Mutating a nanobody against a Slackia hydrogenase maturation protease

The target is the hydrogenase maturation protease from Slackia: MYLDAKFEQLAEYDAAIAGDVDADACIVGFGELPDQVFSALRAACAGIGMPDPVIVDVSLVGEPAHATFVVEALDPAAIIVADGIAAAMLSDGYHAKLPLNAATRLLGRPFVAFESFQGDLSDDELKQRDWALIKTLKRA

The binder starts as this nanobody, numbered sequentially along its chain: EVQLQASGGGLVQAGGSLRLSCAASQSSYDFYSMGWYRQAPGKQRELVASITTDGITKYPDSVKGRFAISRDNAENTVYLQMNSLKPEDTAVYYCNTRDGFGSEFWGQGTQVTVSS

Predicted structure:
Amino acid sequence: MYLDAKFEQLAEYDAAIAGDVDADACIVGFGELPDQVFSALRAACAGIGMPDPVIVDVSLVGEPAHATFVVEALDPAAIIVADGIAAAMLSDGYHAKLPLNAATRLLGRPFVAFESFQGDLSDDELKQRDWALIKTLKRA
Amino acid sequence: EVQLQASGGGLVQAGGSLRLSCAASQSSYDFYSMGWYRQAPGKQRELVASITTDGITKYPDSVKGRFAISRDNAENTVYLQMNSLKPEDTAVYYCNTRDGFGSEFWGQGTQVTVSS
């Protein structure tokens, strides 16, 4: 069972990880996600066929390289980054420019990052932009 | 601001039919799900029908086989076809939509009264 290998690799970072390590979608944030943000992103993940996402709090992993290690060990099908601080940390760790409020691929993996997803939730127009970006993560 | 306008209610005899419709003010707003709830006096609001963008529908047993929900994404409108109406279907019917983040939007109710 491949779960044993993932659990061993991730044991040091258990406090930073919430949910099923085998989830298709991974939500990355800096600090604990506010309830409103988690609820919205969980609904969006279910809506694109990737329910019950795993959550990574990169404020608890220390170094940018550890953030990339955690994400790569989780090996999700898609990544959503909820804030610009987490995105900057991943950009540093991956040695890559990761655009904000846009979709891209990170080492071939579908990826969306937001400057402030929480801030976007108060504006219907920004919510529609963000929803359209998250829909690009849906498998073909 | 997204607004929902429901219509099509009225008085009908038992065994009759009605068709409810609900249009969103912003025809381009992408709702993940659309649906209908009803509330009779003294009772809690209950789901009557829902439909997702993928066409997945849900109905409670009390209306299954008698009610049919459909949506027109180009007009951003949801419909409820109600057949074989019974007096216990008497209620105020509300349309409801949810966007991809779970935000809910509610229309004004439309009264449906089924006489015996």

Every structure and binding outcome described here is predicted by computation, and none has been measured.

Round 1 makes the mutation F101V in the binder's CDR3 loop, and the variant ranks lower than its parent, the starting design. F101 nestles among the target's helices, against A40, A44, F117, L121, K127, D130, W131 and I134. Valine reaches only F117 and K127, so the short, branched side chain probably leaves much of this largely hydrophobic pocket empty.

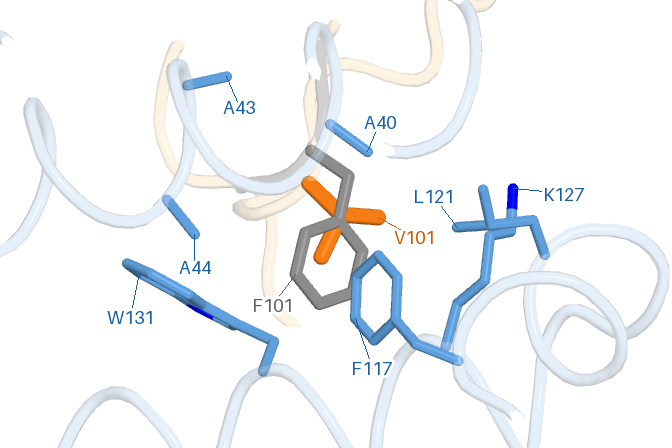
F101V, with the old side chain in gray, the new one in orange, and target residues including A40, F117, K127 and W131 in blue. Each close-up shows one of several predicted models, with close polar atoms joined by dashes; the text follows the consensus of the predictions, so the two can differ.

In round 2, G100F at the neighboring CDR3 position comes out ahead in the prediction. Glycine offers only a hydrogen bond between its backbone and that of target A44. Phenylalanine keeps this bond and lays its ring against target G47 and W131, and the extra buried surface is the likely benefit. Elsewhere, binder Y32 loses touch with G47, while binder F105 meets target D124 and binder E1 brings a like charge near that aspartate. The G100F design becomes the parent.

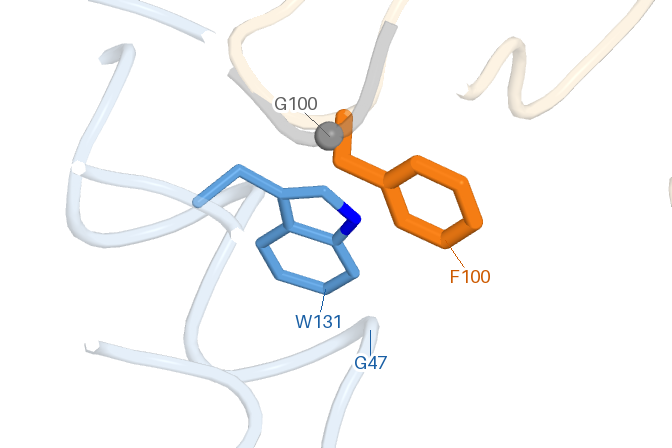
G100F beside target G47 and W131.

Round 3 tries Y29L in CDR1, and predicted affinity decreases sharply. The parent's tyrosine rests against D124 and Q128 on a target helix, but with leucine the model finds no reliable placement for the binder. A flat ring with a polar tip may suit these polar neighbors better than a branched hydrocarbon does.

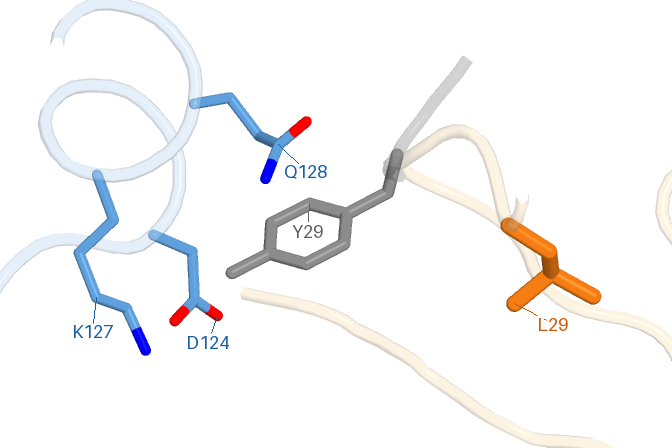
Y29L overlaid on the parent's pose, with target D124, K127 and Q128.

With D30Y, also in CDR1, the round 4 variant is far less likely to bind, by the model. D30 forms a salt bridge with target K135, lies against and hydrogen-bonds to W131, and uses its backbone to hydrogen-bond to Q128. The tyrosine variant yields no trustworthy complex to inspect, though it necessarily gives up the charge that pairs with K135, and its bulk may also be hard to accommodate.

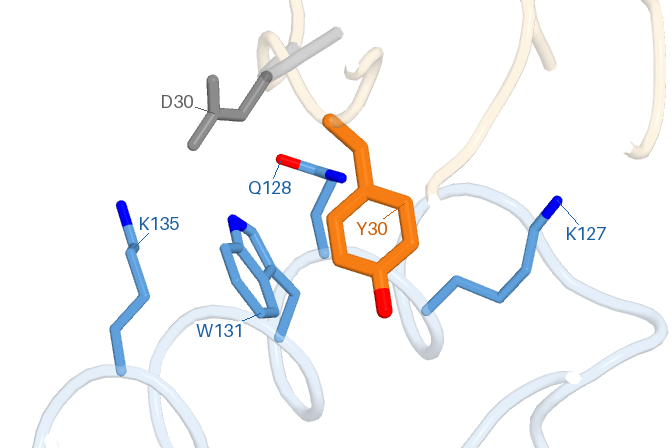
D30Y overlaid on the parent's pose, with target Q128, W131 and K135.

Round 5 introduces F101L, which ranks far lower than the parent. Where phenylalanine fills the pocket around target F117 and W131, leucine leaves the binder's position uncertain. Since leucine is also nonpolar, hydrophobicity alone appears insufficient here.

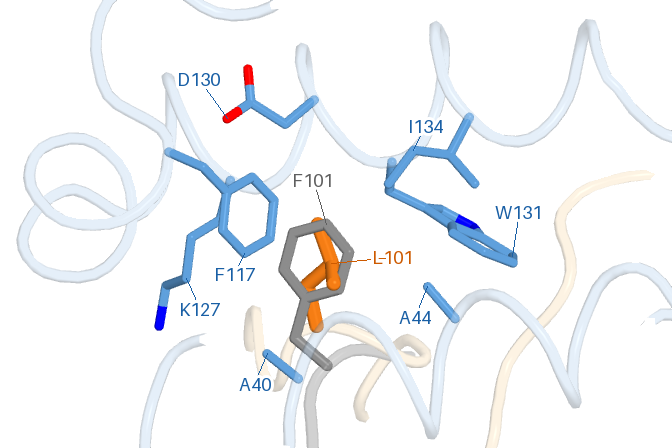
F101L among target A40, A44, F117, W131 and I134.

F101H follows in round 6, and the modelled interaction gets much weaker. No dependable arrangement of the two proteins emerges. Histidine retains a flat ring, but it is smaller and more polar than phenylalanine, plausibly a poor match for target side chains such as F117, L121 and I134.

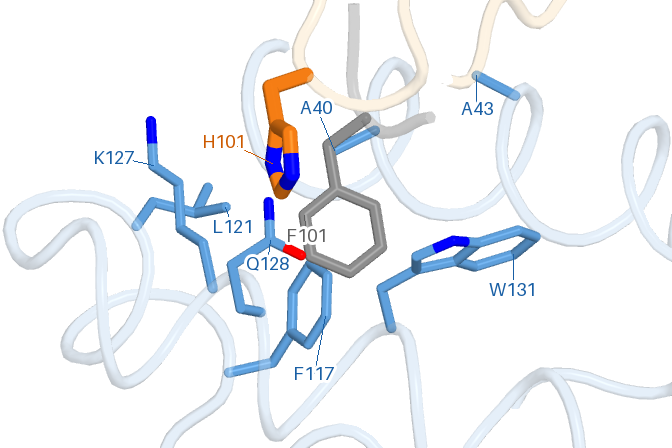
F101H among target A40, F117, L121, K127 and W131.

In round 7, F100W increases predicted affinity. Tryptophan lies against target G47 and W131 just as phenylalanine does, although the backbone hydrogen bond to A44 disappears. The contacts alone do not explain the gain, but the broader indole ring may cover this patch more fully, especially where G47 has no side chain to obstruct it. This design is the new parent, and W100 is carried forward.

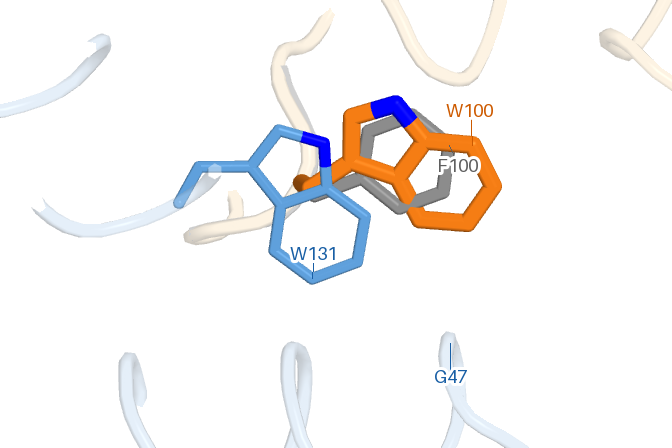
F100W beside target G47 and W131.

Round 8 tests F101Y, which comes out behind in the prediction. Tyrosine still touches target A40, A44, F117, K127 and W131, and it adds hydrogen bonds to the backbone of K127 and W131. However, contact with L121, D130 and I134 is lost, and binder F105 parts from target D124. The new bonds apparently fail to repay the poorer fit.

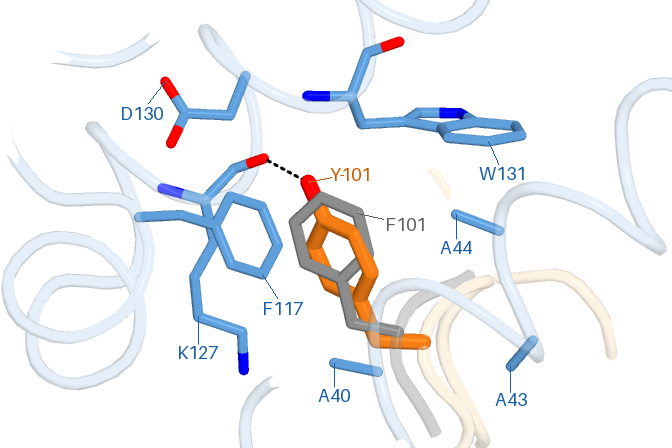
F101Y among target A40, A44, F117, K127 and W131.

The mutation in round 9 is W100K, and the design ranks much lower. Lysine stays in contact with target W131 but no longer covers G47. A thin, flexible chain ending in a charge is presumably a poor substitute for a broad ring on this surface.

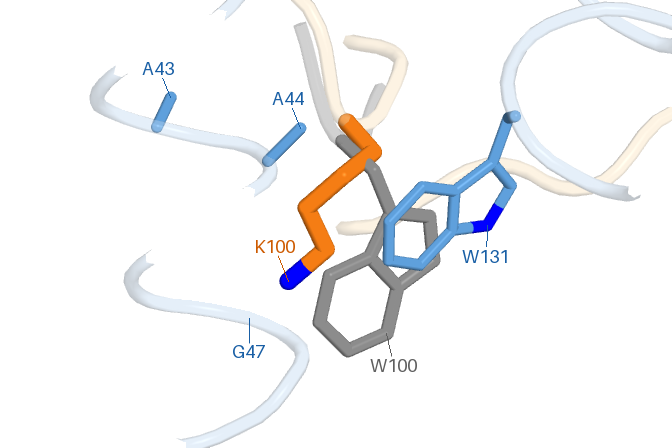
W100K near target A43, A44, G47 and W131.

Under D30S in round 10, the modelled interaction gets weaker. Serine preserves the backbone hydrogen bond to target Q128, which needs no particular side chain, but forfeits the K135 salt bridge and both the packing and the hydrogen bond with W131. A new hydrogen bond from binder Q26 to target E125 does not appear to compensate. Together with D30Y, this suggests that the aspartate side chain itself matters.

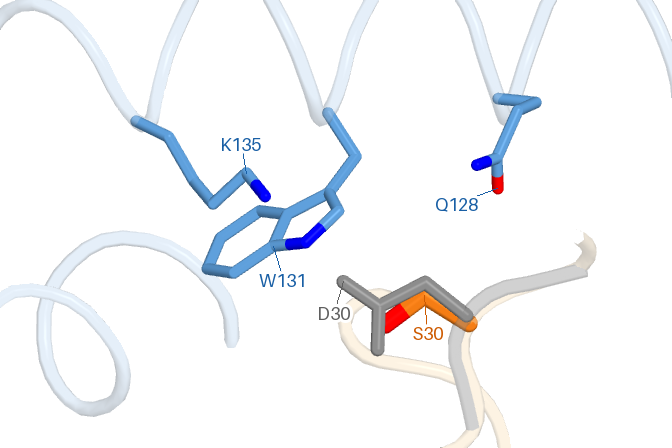
D30S near target Q128, W131 and K135.

Round 11 makes Y29T, and the variant falls far behind in the prediction. The model cannot place the binder with any certainty. Threonine has a hydroxyl, as tyrosine does, but is probably too short to reproduce the ring's contact with target D124 and Q128.

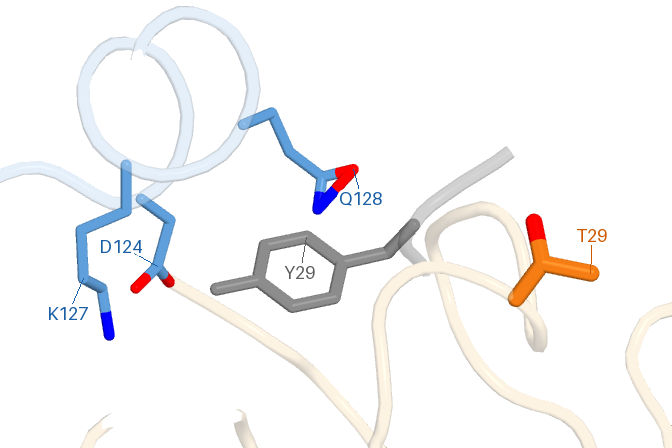
Y29T overlaid on the parent's pose, with target D124, K127 and Q128.

Y29S, in round 12, makes the nanobody much less likely to bind, by the model. Again there is no credible bound structure. Serine offers target D124 and Q128 even less surface than threonine, supporting the inference that a hydroxyl alone cannot stand in for tyrosine.

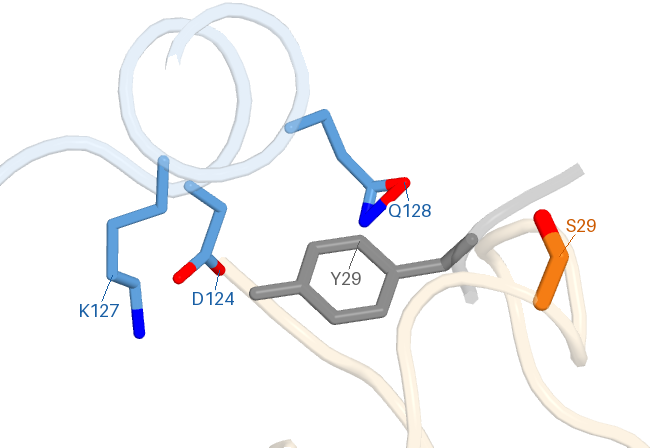
Y29S overlaid on the parent's pose, with target D124, K127 and Q128.

Round 13 introduces W100D, and predicted affinity decreases steeply. The ring that covers target G47 and W131 gives way to a short carboxylate, and the binding geometry becomes unreliable. With lysine and aspartate both faring badly, the patch seems to favor aromatic surface over a charge of either sign.

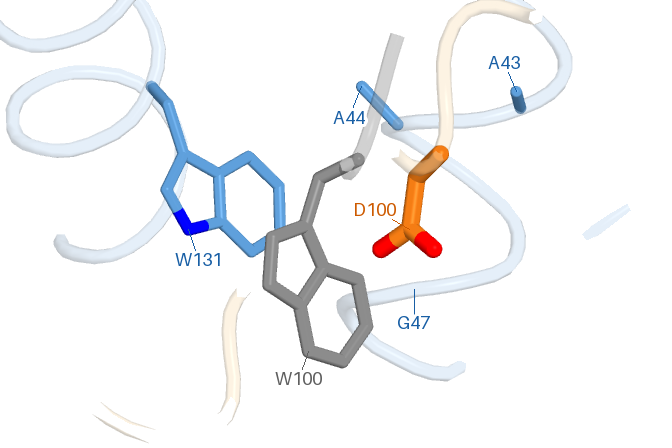
W100D overlaid on the parent's pose, with target A44, G47 and W131.

In round 14, Y29Q ranks far below the parent. Glutamine is longer than serine or threonine and could in principle hydrogen-bond to target D124 or Q128, yet no convincing complex results. The nonpolar and polar replacements at this position all lack an aromatic ring, which may be their shared weakness.

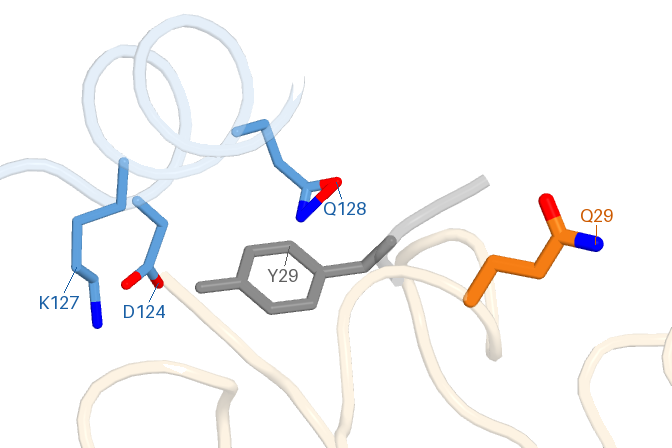
Y29Q overlaid on the parent's pose, with target D124, K127 and Q128.

Round 15 tries F101W, and the modelled interaction becomes far weaker. The binder's placement is too uncertain for its contacts to be read. Tryptophan may simply be too large for the pocket that phenylalanine occupies between target A40, F117 and W131, even though it is favored one position earlier in the loop.

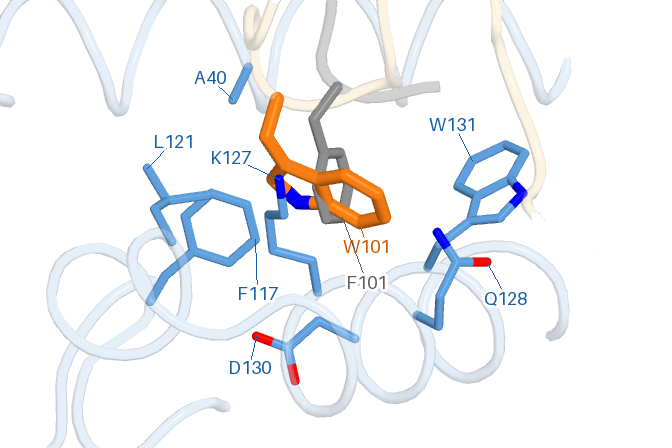
F101W among target A40, F117, L121, K127 and W131.

The best design overall is the one from round 7, which differs from the start only by G100W, reached through G100F and then F100W. It ranks higher than the starting nanobody, and the model has moderate confidence in its interface.

Its sequence is: EVQLQASGGGLVQAGGSLRLSCAASQSSYDFYSMGWYRQAPGKQRELVASITTDGITKYPDSVKGRFAISRDNAENTVYLQMNSLKPEDTAVYYCNTRDWFGSEFWGQGTQVTVSS

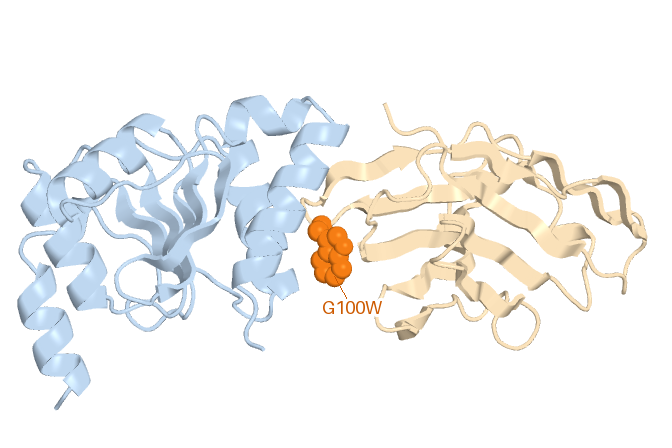
The whole final complex, with the target in pale blue, the binder in pale orange and the G100W side chain as orange spheres.

Against this target, the predictions favor adjacent aromatic residues in CDR3, each with its own requirement. Binder position 101 calls for phenylalanine in the pocket lined by target A40, A44, F117, L121, W131 and I134, where smaller, larger and more polar replacements all rank lower. Position 100 rewards a broad ring over target G47 and W131, with tryptophan ahead of phenylalanine and phenylalanine ahead of glycine.

In CDR1, the predictions favor tyrosine at position 29 against target D124 and Q128, and aspartate at position 30 to engage W131 and K135. Binder D99 and S103 also form a salt bridge and a hydrogen bond, respectively, with target K127, and binder V2 and F105 touch target D124, but no mutation tests their importance. The changes to avoid, by the model, are removing the ring at 29, giving up the carboxylate at 30, placing a charge at 100, and exchanging phenylalanine at 101 even for a close chemical relative.